Tuning a nanobody against a DUF3224 protein

The target was a DUF3224 domain-containing protein from Pseudonocardiaceae. Its site was a surface of beta strands bordered by loops. All structures and binding outcomes described here were computed rather than measured.

Target sequence: MRASGTFTVDAWEPETPYDQRDGVDLGHTTLRKTFAGDMTATSEVHMTSVVVPATQSAAYVAIERVEGTLAGRGGSFVLQHSATADSSGQSLLVTVVPDTGTGELTGLVGSLLITKDGDQHTWSLDYTLG

Starting binder, a nanobody: EVQLVESGGGLVQAGGSLRLFCAASGFTVSDYDMSWLRQAPGKRREWVALIYTSGSRYYADSVKDRFTISRDNAKNTVSLQMNSLKPEDTAIYFCAREIYTKDNKPHFPLFYWGQGTQVTVSS

Predicted starting complex, target first:
Amino acid sequence: MRASGTFTVDAWEPETPYDQRDGVDLGHTTLRKTFAGDMTATSEVHMTSVVVPATQSAAYVAIERVEGTLAGRGGSFVLQHSATADSSGQSLLVTVVPDTGTGELTGLVGSLLITKDGDQHTWSLDYTLG
Amino acid sequence: EVQLVESGGGLVQAGGSLRLFCAASGFTVSDYDMSWLRQAPGKRREWVALIYTSGSRYYADSVKDRFTISRDNAKNTVSLQMNSLKPEDTAIYFCAREIYTKDNKPHFPLFYWGQGTQVTVSS
Repeated sequence: MRASGTFTVDAWEPETPYDQRDGVDLGHTTLRKTFAGDMTATSEVHMTSVVVPATQSAAYVAIERVEGTLAGRGGSFVLQHSATADSSGQSLLVTVVPDTGTGELTGLVGSLLITKDGDQHTWSLDYTLG
Repeated sequence: EVQLVESGGGLVQAGGSLRLFCAASGFTVSDYDMSWLRQAPGKRREWVALIYTSGSRYYADSVKDRFTISRDNAKNTVSLQMNSLKPEDTAIYFCAREIYTKDNKPHFPLFYWGQGTQVTVSS
């Protein structure tokens, strides 16, 4: 099954890096999102990150709890993010954490693609319900 | 090679104005979200302003209506106009660029920072 739409970043709250040693910055950012399209939902993201300014390498992991309605089904679920960027390219994997679906989203599994153009963020979820 | 070089910092009296500049090389500033952050001595780093690739702008409440983020695509620079400066605006100011490729795929919501420029506001 596939769902798609847009989201807005309603809050972007980076903290001062909690560790800055040897040219490696470790940090945390909280984001809040509102989803539209095939999903009407809000979420809160907790992102932990590594930035190496001299080489422009970076990585992050994140946990995002989404709450609302997906394709007419009410509930909540958790996304996990894993991402890396360096001189050779970048990768991002966003997946539904198994067994985190609640209500009508019980058994939800899938993967999410996120893209951005200007200030418009788009999402596409490829999913199944168990 | 991607570089961000901040300039324009200095000493200014309270109520005064200052304009910071961020010279970018190795990329086109209009292709990325760009921002300014600041860090006062002994304080956490604070996000100040953001300009999206679309040109939409965001400001921290503490600087809203006093600071303006802009970009000059011809000079490949981002600037921060700071008006009505207060002693609490004293900080090192950092220019930052979003850490993803120009094609913005996949989306990567992190930023690089430059070395910073010192702003000191005397009472």

Numbering ran sequentially along each chain, without an antibody scheme. At the start, the binder's CDR3 loop lay across the strands, with Phe108, Pro109 and Leu110 around target Tyr60. Its CDR2 met target Asp119, and its framework Trp47 rested on target Trp12.

For tyrosine 58 to lysine with histidine 107 to tyrosine, the model expected binding to rise. Binder position 58, previously without a steady partner, hydrogen-bonded to the backbone of target Val9. Tyr107 kept the histidine's contacts with target Ile114 and His121 and added Phe7, Thr115 and Lys116, plausibly through its larger ring. Either substitution could have helped, and this mutant became the current lead.

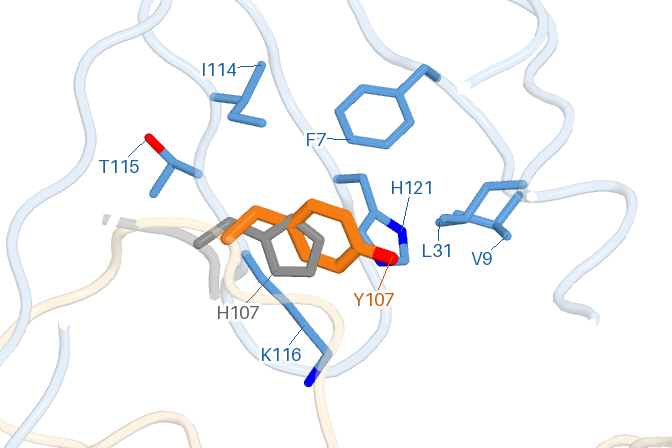
Histidine 107 (gray) to tyrosine (orange), with target residues including Phe7, Ile114 and His121 in blue. Only one of the repeated predictions is pictured each time, with dashes for its possible hydrogen bonds; the text counts only contacts that most of the models share.

When the binder took on tyrosine 100 to leucine and leucine 110 to isoleucine, its predicted engagement was enhanced. Position 100 only grazed the target before and after, while Ile110 kept target Met47 and Tyr60 but left Ser49. Binder Trp113 gained target Pro17, and binder Tyr112 lost target Gln56. These contacts did not readily explain the gain. Both substitutions were carried forward.

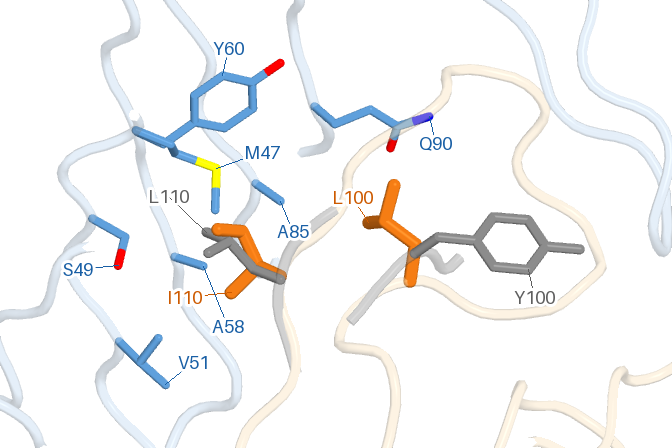
Leucine 110 to isoleucine and tyrosine 100 to leucine, with target Met47, Tyr60 and Ala85.

With the binder carrying tyrosine 52 to alanine, phenylalanine 108 to threonine and tyrosine 112 to tryptophan, its modelled affinity fell. Phe108 had lain against target Ala58, Tyr60, Ala83, Thr84 and Ala85, whereas threonine reached only Tyr60. Ala52 largely let go of target Asp119, and Trp112 added target Val51. Lost aromatic packing was a likely cost, and the mutant was dropped.

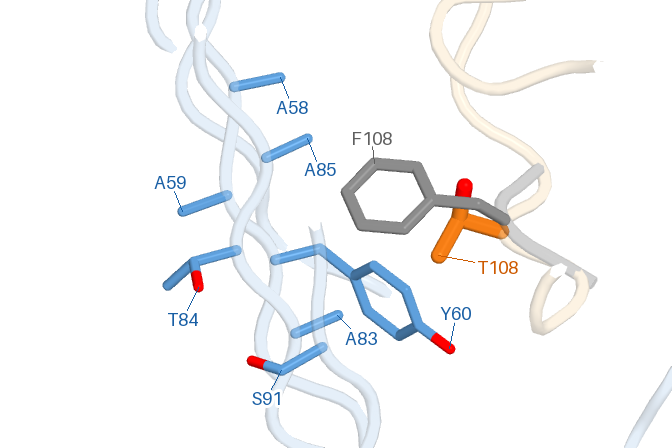
Phenylalanine 108 to threonine, with target Ala58, Tyr60, Ala83 and Ala85.

Following proline 106 to threonine and proline 109 to tryptophan, computed affinity decreased relative to the current lead. Binder position 106 traded target Gln90 for Leu92. Trp109 left the proline's target partners Met47 and Tyr60 for Val9, Trp12 and His121, and binder Glu98 lost its salt bridge to target Lys116. The bulky indole may have displaced the loop, though its effect was not isolated. Neither substitution was kept.

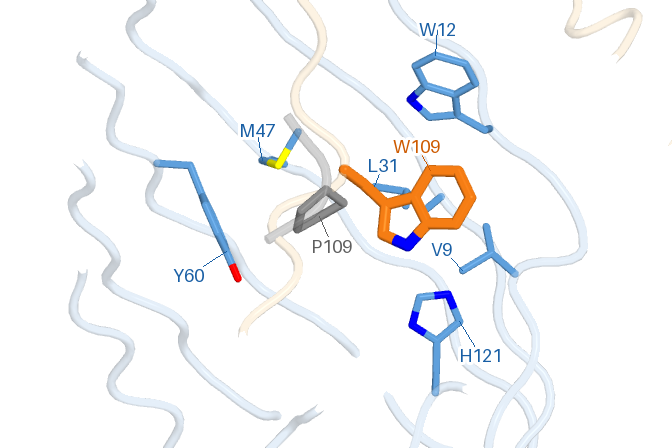
Proline 109 to tryptophan, with target Trp12, Leu31, Met47 and Tyr60.

For proline 106 to isoleucine alone, binding was expected to rise. Proline had touched target Gln90, and isoleucine extended to Ser91 and Leu92 as well. Neighbouring binder Tyr107 gained target Leu92 but lost contacts including its backbone hydrogen bond to target Ile114. A branched hydrophobic side chain, or release from proline's backbone constraint, may have seated the loop better. This mutant became the current lead.

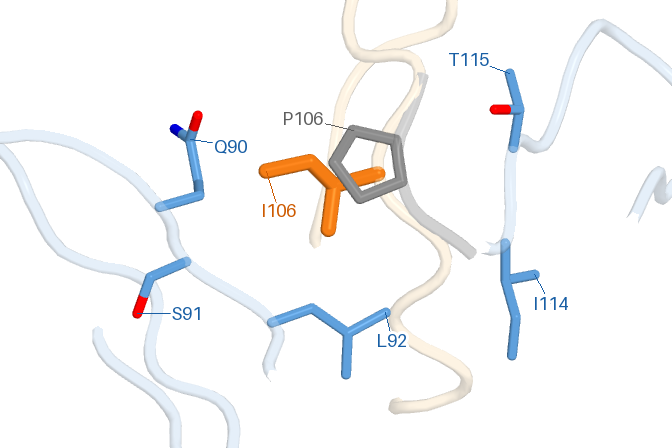
Proline 106 to isoleucine, with target Gln90, Ser91 and Leu92.

When the binder took on asparagine 104 to proline and phenylalanine 108 to glutamine, its predicted engagement was severely impaired. Pro104 lost the asparagine's hydrogen bond to target Gln90. Gln108 left the target's alanine-rich patch and lay against Met47, Tyr60 and His81. A polar amide probably replaced the ring poorly, and proline may have strained the loop. The current lead stood.

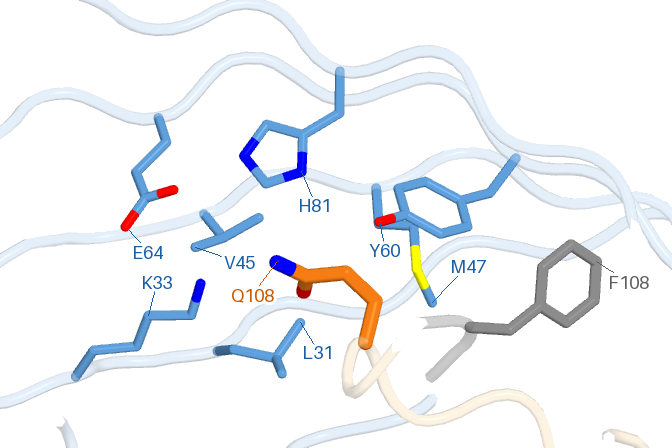
Phenylalanine 108 to glutamine, with the old binder overlaid on the new pose, near target Met47, Tyr60 and His81.

With arginine 57 to threonine, isoleucine 99 to leucine and asparagine 104 to serine, modelled affinity held about steady. Binder position 57 had no lasting contact in either form. Leu99 kept target Ala58 and added Gln56, while Ser104 lost the hydrogen bond to target Gln90. These changes were either minor or offsetting, and none was adopted.

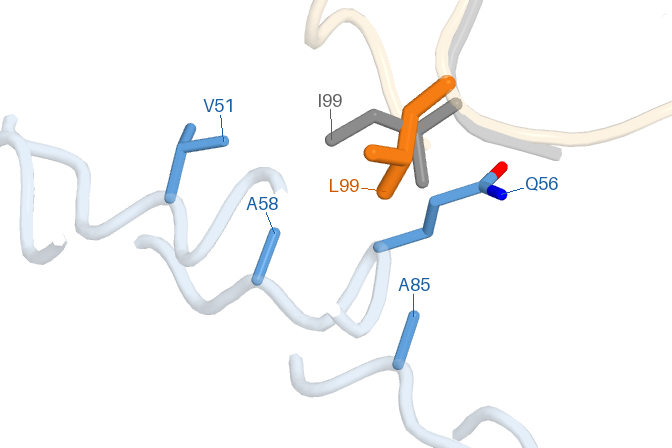
Isoleucine 99 to leucine, with target Gln56 and Ala58.

Following asparagine 104 to histidine, proline 109 to asparagine and tyrosine 112 to arginine, computed affinity decreased against the current lead. His104 touched target Gln90 without the former hydrogen bond. Asn109 gained a backbone hydrogen bond to target Trp12 but left Met47 and Tyr60, and Arg112 only brushed target Pro53, where tyrosine had packed. Polar replacements seemed ill suited to these nonpolar contacts, and the mutant was set aside.

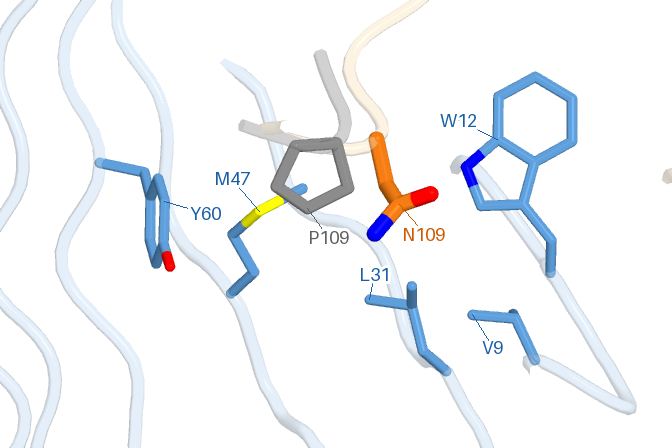
Proline 109 to asparagine, with target Trp12, Leu31, Met47 and Tyr60.

For isoleucine 99 to leucine by itself, the model expected binding to hold. Isoleucine had rested on target Ala58, whereas leucine merely skimmed Gln56, Ala58 and Ala85. The looser fit had little apparent cost, suggesting that this position tolerated either isomer. The current lead kept isoleucine.

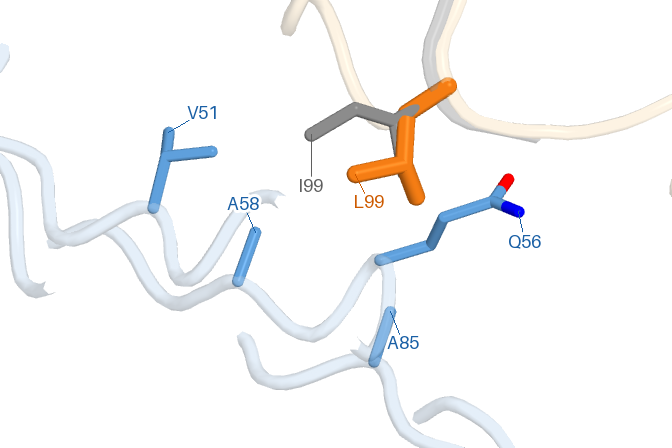
Isoleucine 99 to leucine, with target Val51, Gln56, Ala58 and Ala85.

When the binder took on leucine 100 to glycine, lysine 105 to aspartate and phenylalanine 108 to isoleucine, its predicted engagement was impaired. Gly100 hardly reached target Gln90, which leucine had contacted. Asp105 kept a backbone hydrogen bond to target Lys116, but the charge reversal removed the salt bridge to target Asp117. Ile108 covered only part of the ring's former patch. Any of these losses could have mattered, and the mutant was discarded.

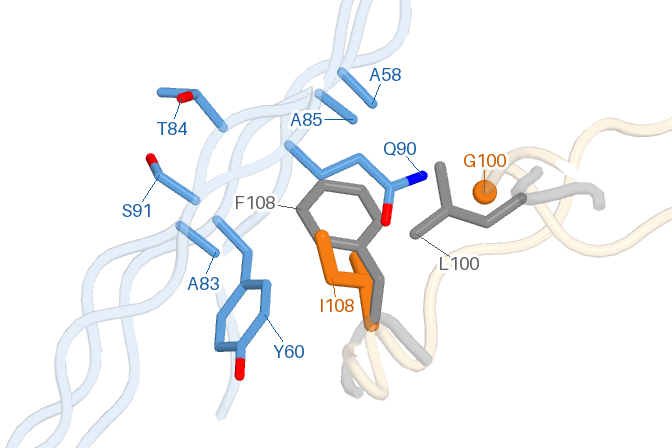
Phenylalanine 108 to isoleucine and leucine 100 to glycine, with target Tyr60, Ala83 and Gln90.

With the binder carrying glutamate 98 to serine, threonine 101 to glycine and asparagine 104 to serine, its modelled affinity rose. Ser98 gave up the salt bridge to target Lys116, position 101 still had no steady partner, and Ser104 this time preserved the hydrogen bond to target Gln90. Binder Leu100 and Ser56 gained packing against target Ala85 and Asp119, respectively. Contacts at the substituted positions did not explain the gain, though smaller residues perhaps let the loop settle. This mutant became the current lead.

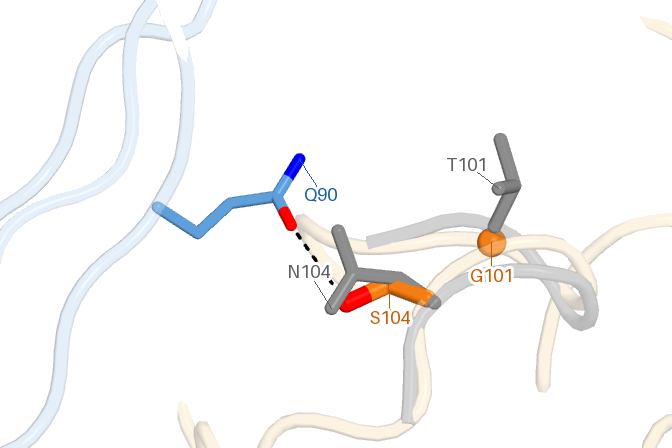
Asparagine 104 to serine and threonine 101 to glycine, with target Gln90.

Following serine 54 to aspartate and phenylalanine 108 to tyrosine, computed affinity decreased relative to the current lead. Where serine had made little contact, Asp54 hydrogen-bonded to the backbone of target Asp119 but brought like charges together. Tyr108 hydrogen-bonded to the target backbone at Thr84 and Ser91 while losing Ala58 and Ala59. Repulsion or a shifted ring may have outweighed the new bonds, and neither substitution was kept.

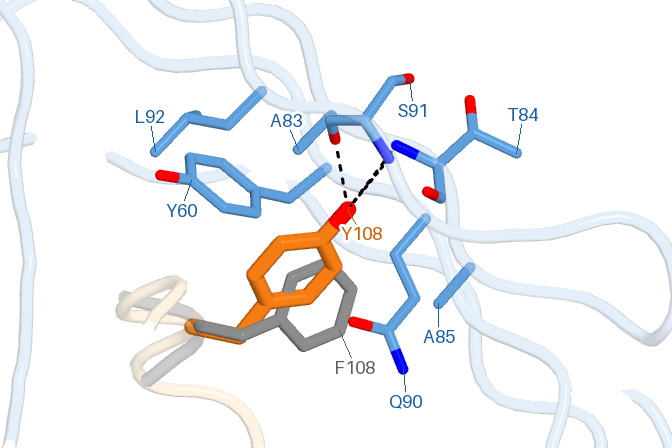
Phenylalanine 108 to tyrosine, with target Tyr60, Thr84 and Ser91.

For serine 54 to asparagine, binding was expected to hold. Unlike the loosely placed serine, the neutral amide lay against target Gly118 and hydrogen-bonded to Asp119. Such a bond may only have repaid the cost of displacing water. The current lead was unchanged.

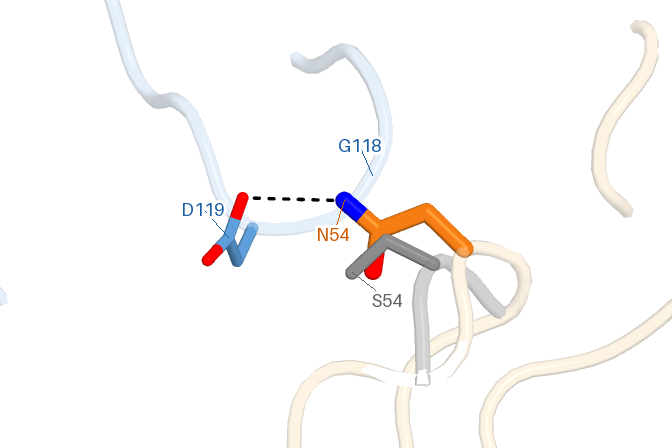
Serine 54 to asparagine, with target Gly118 and Asp119.

When the binder took on arginine 97 to asparagine, isoleucine 106 to tyrosine and phenylalanine 108 to tryptophan, its predicted engagement was greatly impaired. Asn97 lost the arginine's hydrogen bond to target Gln56. Tyr106 kept target Gln90 and added Leu92, and Trp108 retained the phenylalanine's partners except target Ala59. The contacts hardly accounted for so large a drop, although the bigger rings may have crowded the loop. The mutant was dropped.

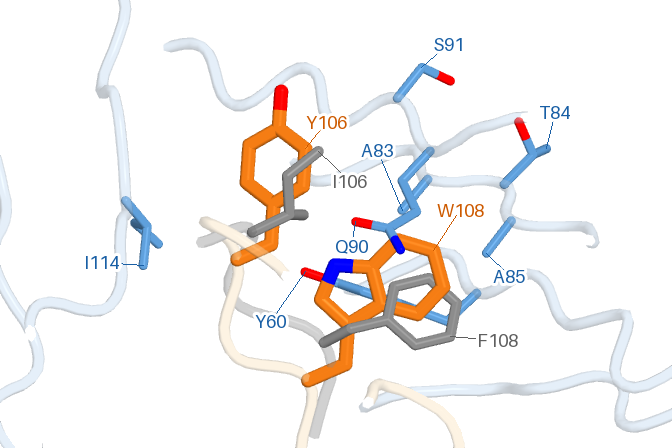
Phenylalanine 108 to tryptophan and isoleucine 106 to tyrosine, with target Tyr60, Ala83 and Gln90.

With tyrosine 52 to aspartate and phenylalanine 108 to valine, modelled affinity fell sharply. Asp52 set a negative charge beside target Asp119, where a ring had rested, and Val108 kept only target Tyr60. Binder Lys105 also lost its salt bridge to target Asp117. Repulsion and lost packing probably combined, and the current lead stood.

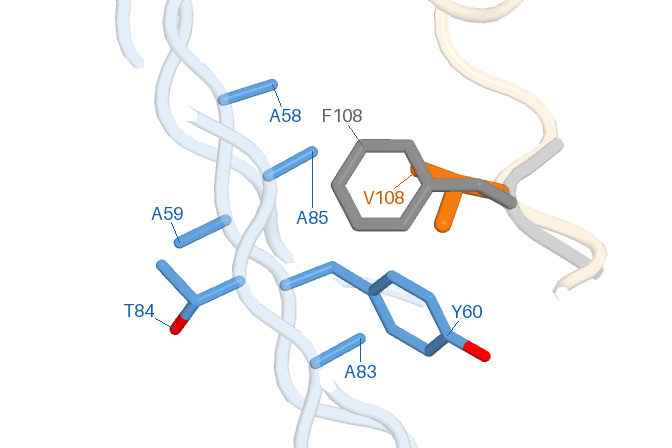
Phenylalanine 108 to valine, with target Ala58, Tyr60, Ala83 and Ala85.

The best design overall carried Lys58, Ser98, Leu100, Gly101, Ser104, Ile106, Tyr107 and Ile110, and its predicted binding was far better than that of the start.

Final sequence: EVQLVESGGGLVQAGGSLRLFCAASGFTVSDYDMSWLRQAPGKRREWVALIYTSGSRKYADSVKDRFTISRDNAKNTVSLQMNSLKPEDTAIYFCARSILGKDSKIYFPIFYWGQGTQVTVSS

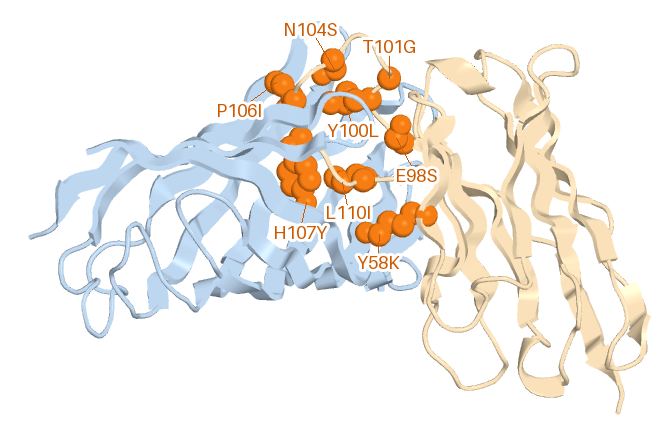
The final complex, with the target pale blue, the binder pale orange and side chains that differ from the start as orange spheres.

The predictions favored a largely hydrophobic CDR3 laid across the target's strands. Binder Phe108 covered target Tyr60 and the nearby alanines, and every mutant replacing it fared worse, although each carried other substitutions too. Beside it, the favored binder had compact, nonpolar Pro109 and Ile110 on target Met47 and Tyr60, aromatic Tyr107 against target Phe7, Ile114 and His121, and branched Ile106, the only gain shown in isolation, on target Gln90.

Around this core, the predictions favored designs with binder Lys105 paired to target Asp117, binder Tyr52 against target Asp119, and hydrogen bonds from binder Lys58, Arg97 and Ser104 to target Val9, Gln56 and Gln90, respectively. Binder positions 54 and 99 tolerated conservative, neutral changes. With the caution due to combined substitutions, the predictions argued against acidic side chains near target Asp117 and Asp119, bulky or polar replacements for binder Pro109, and smaller, larger or more polar replacements for binder Phe108.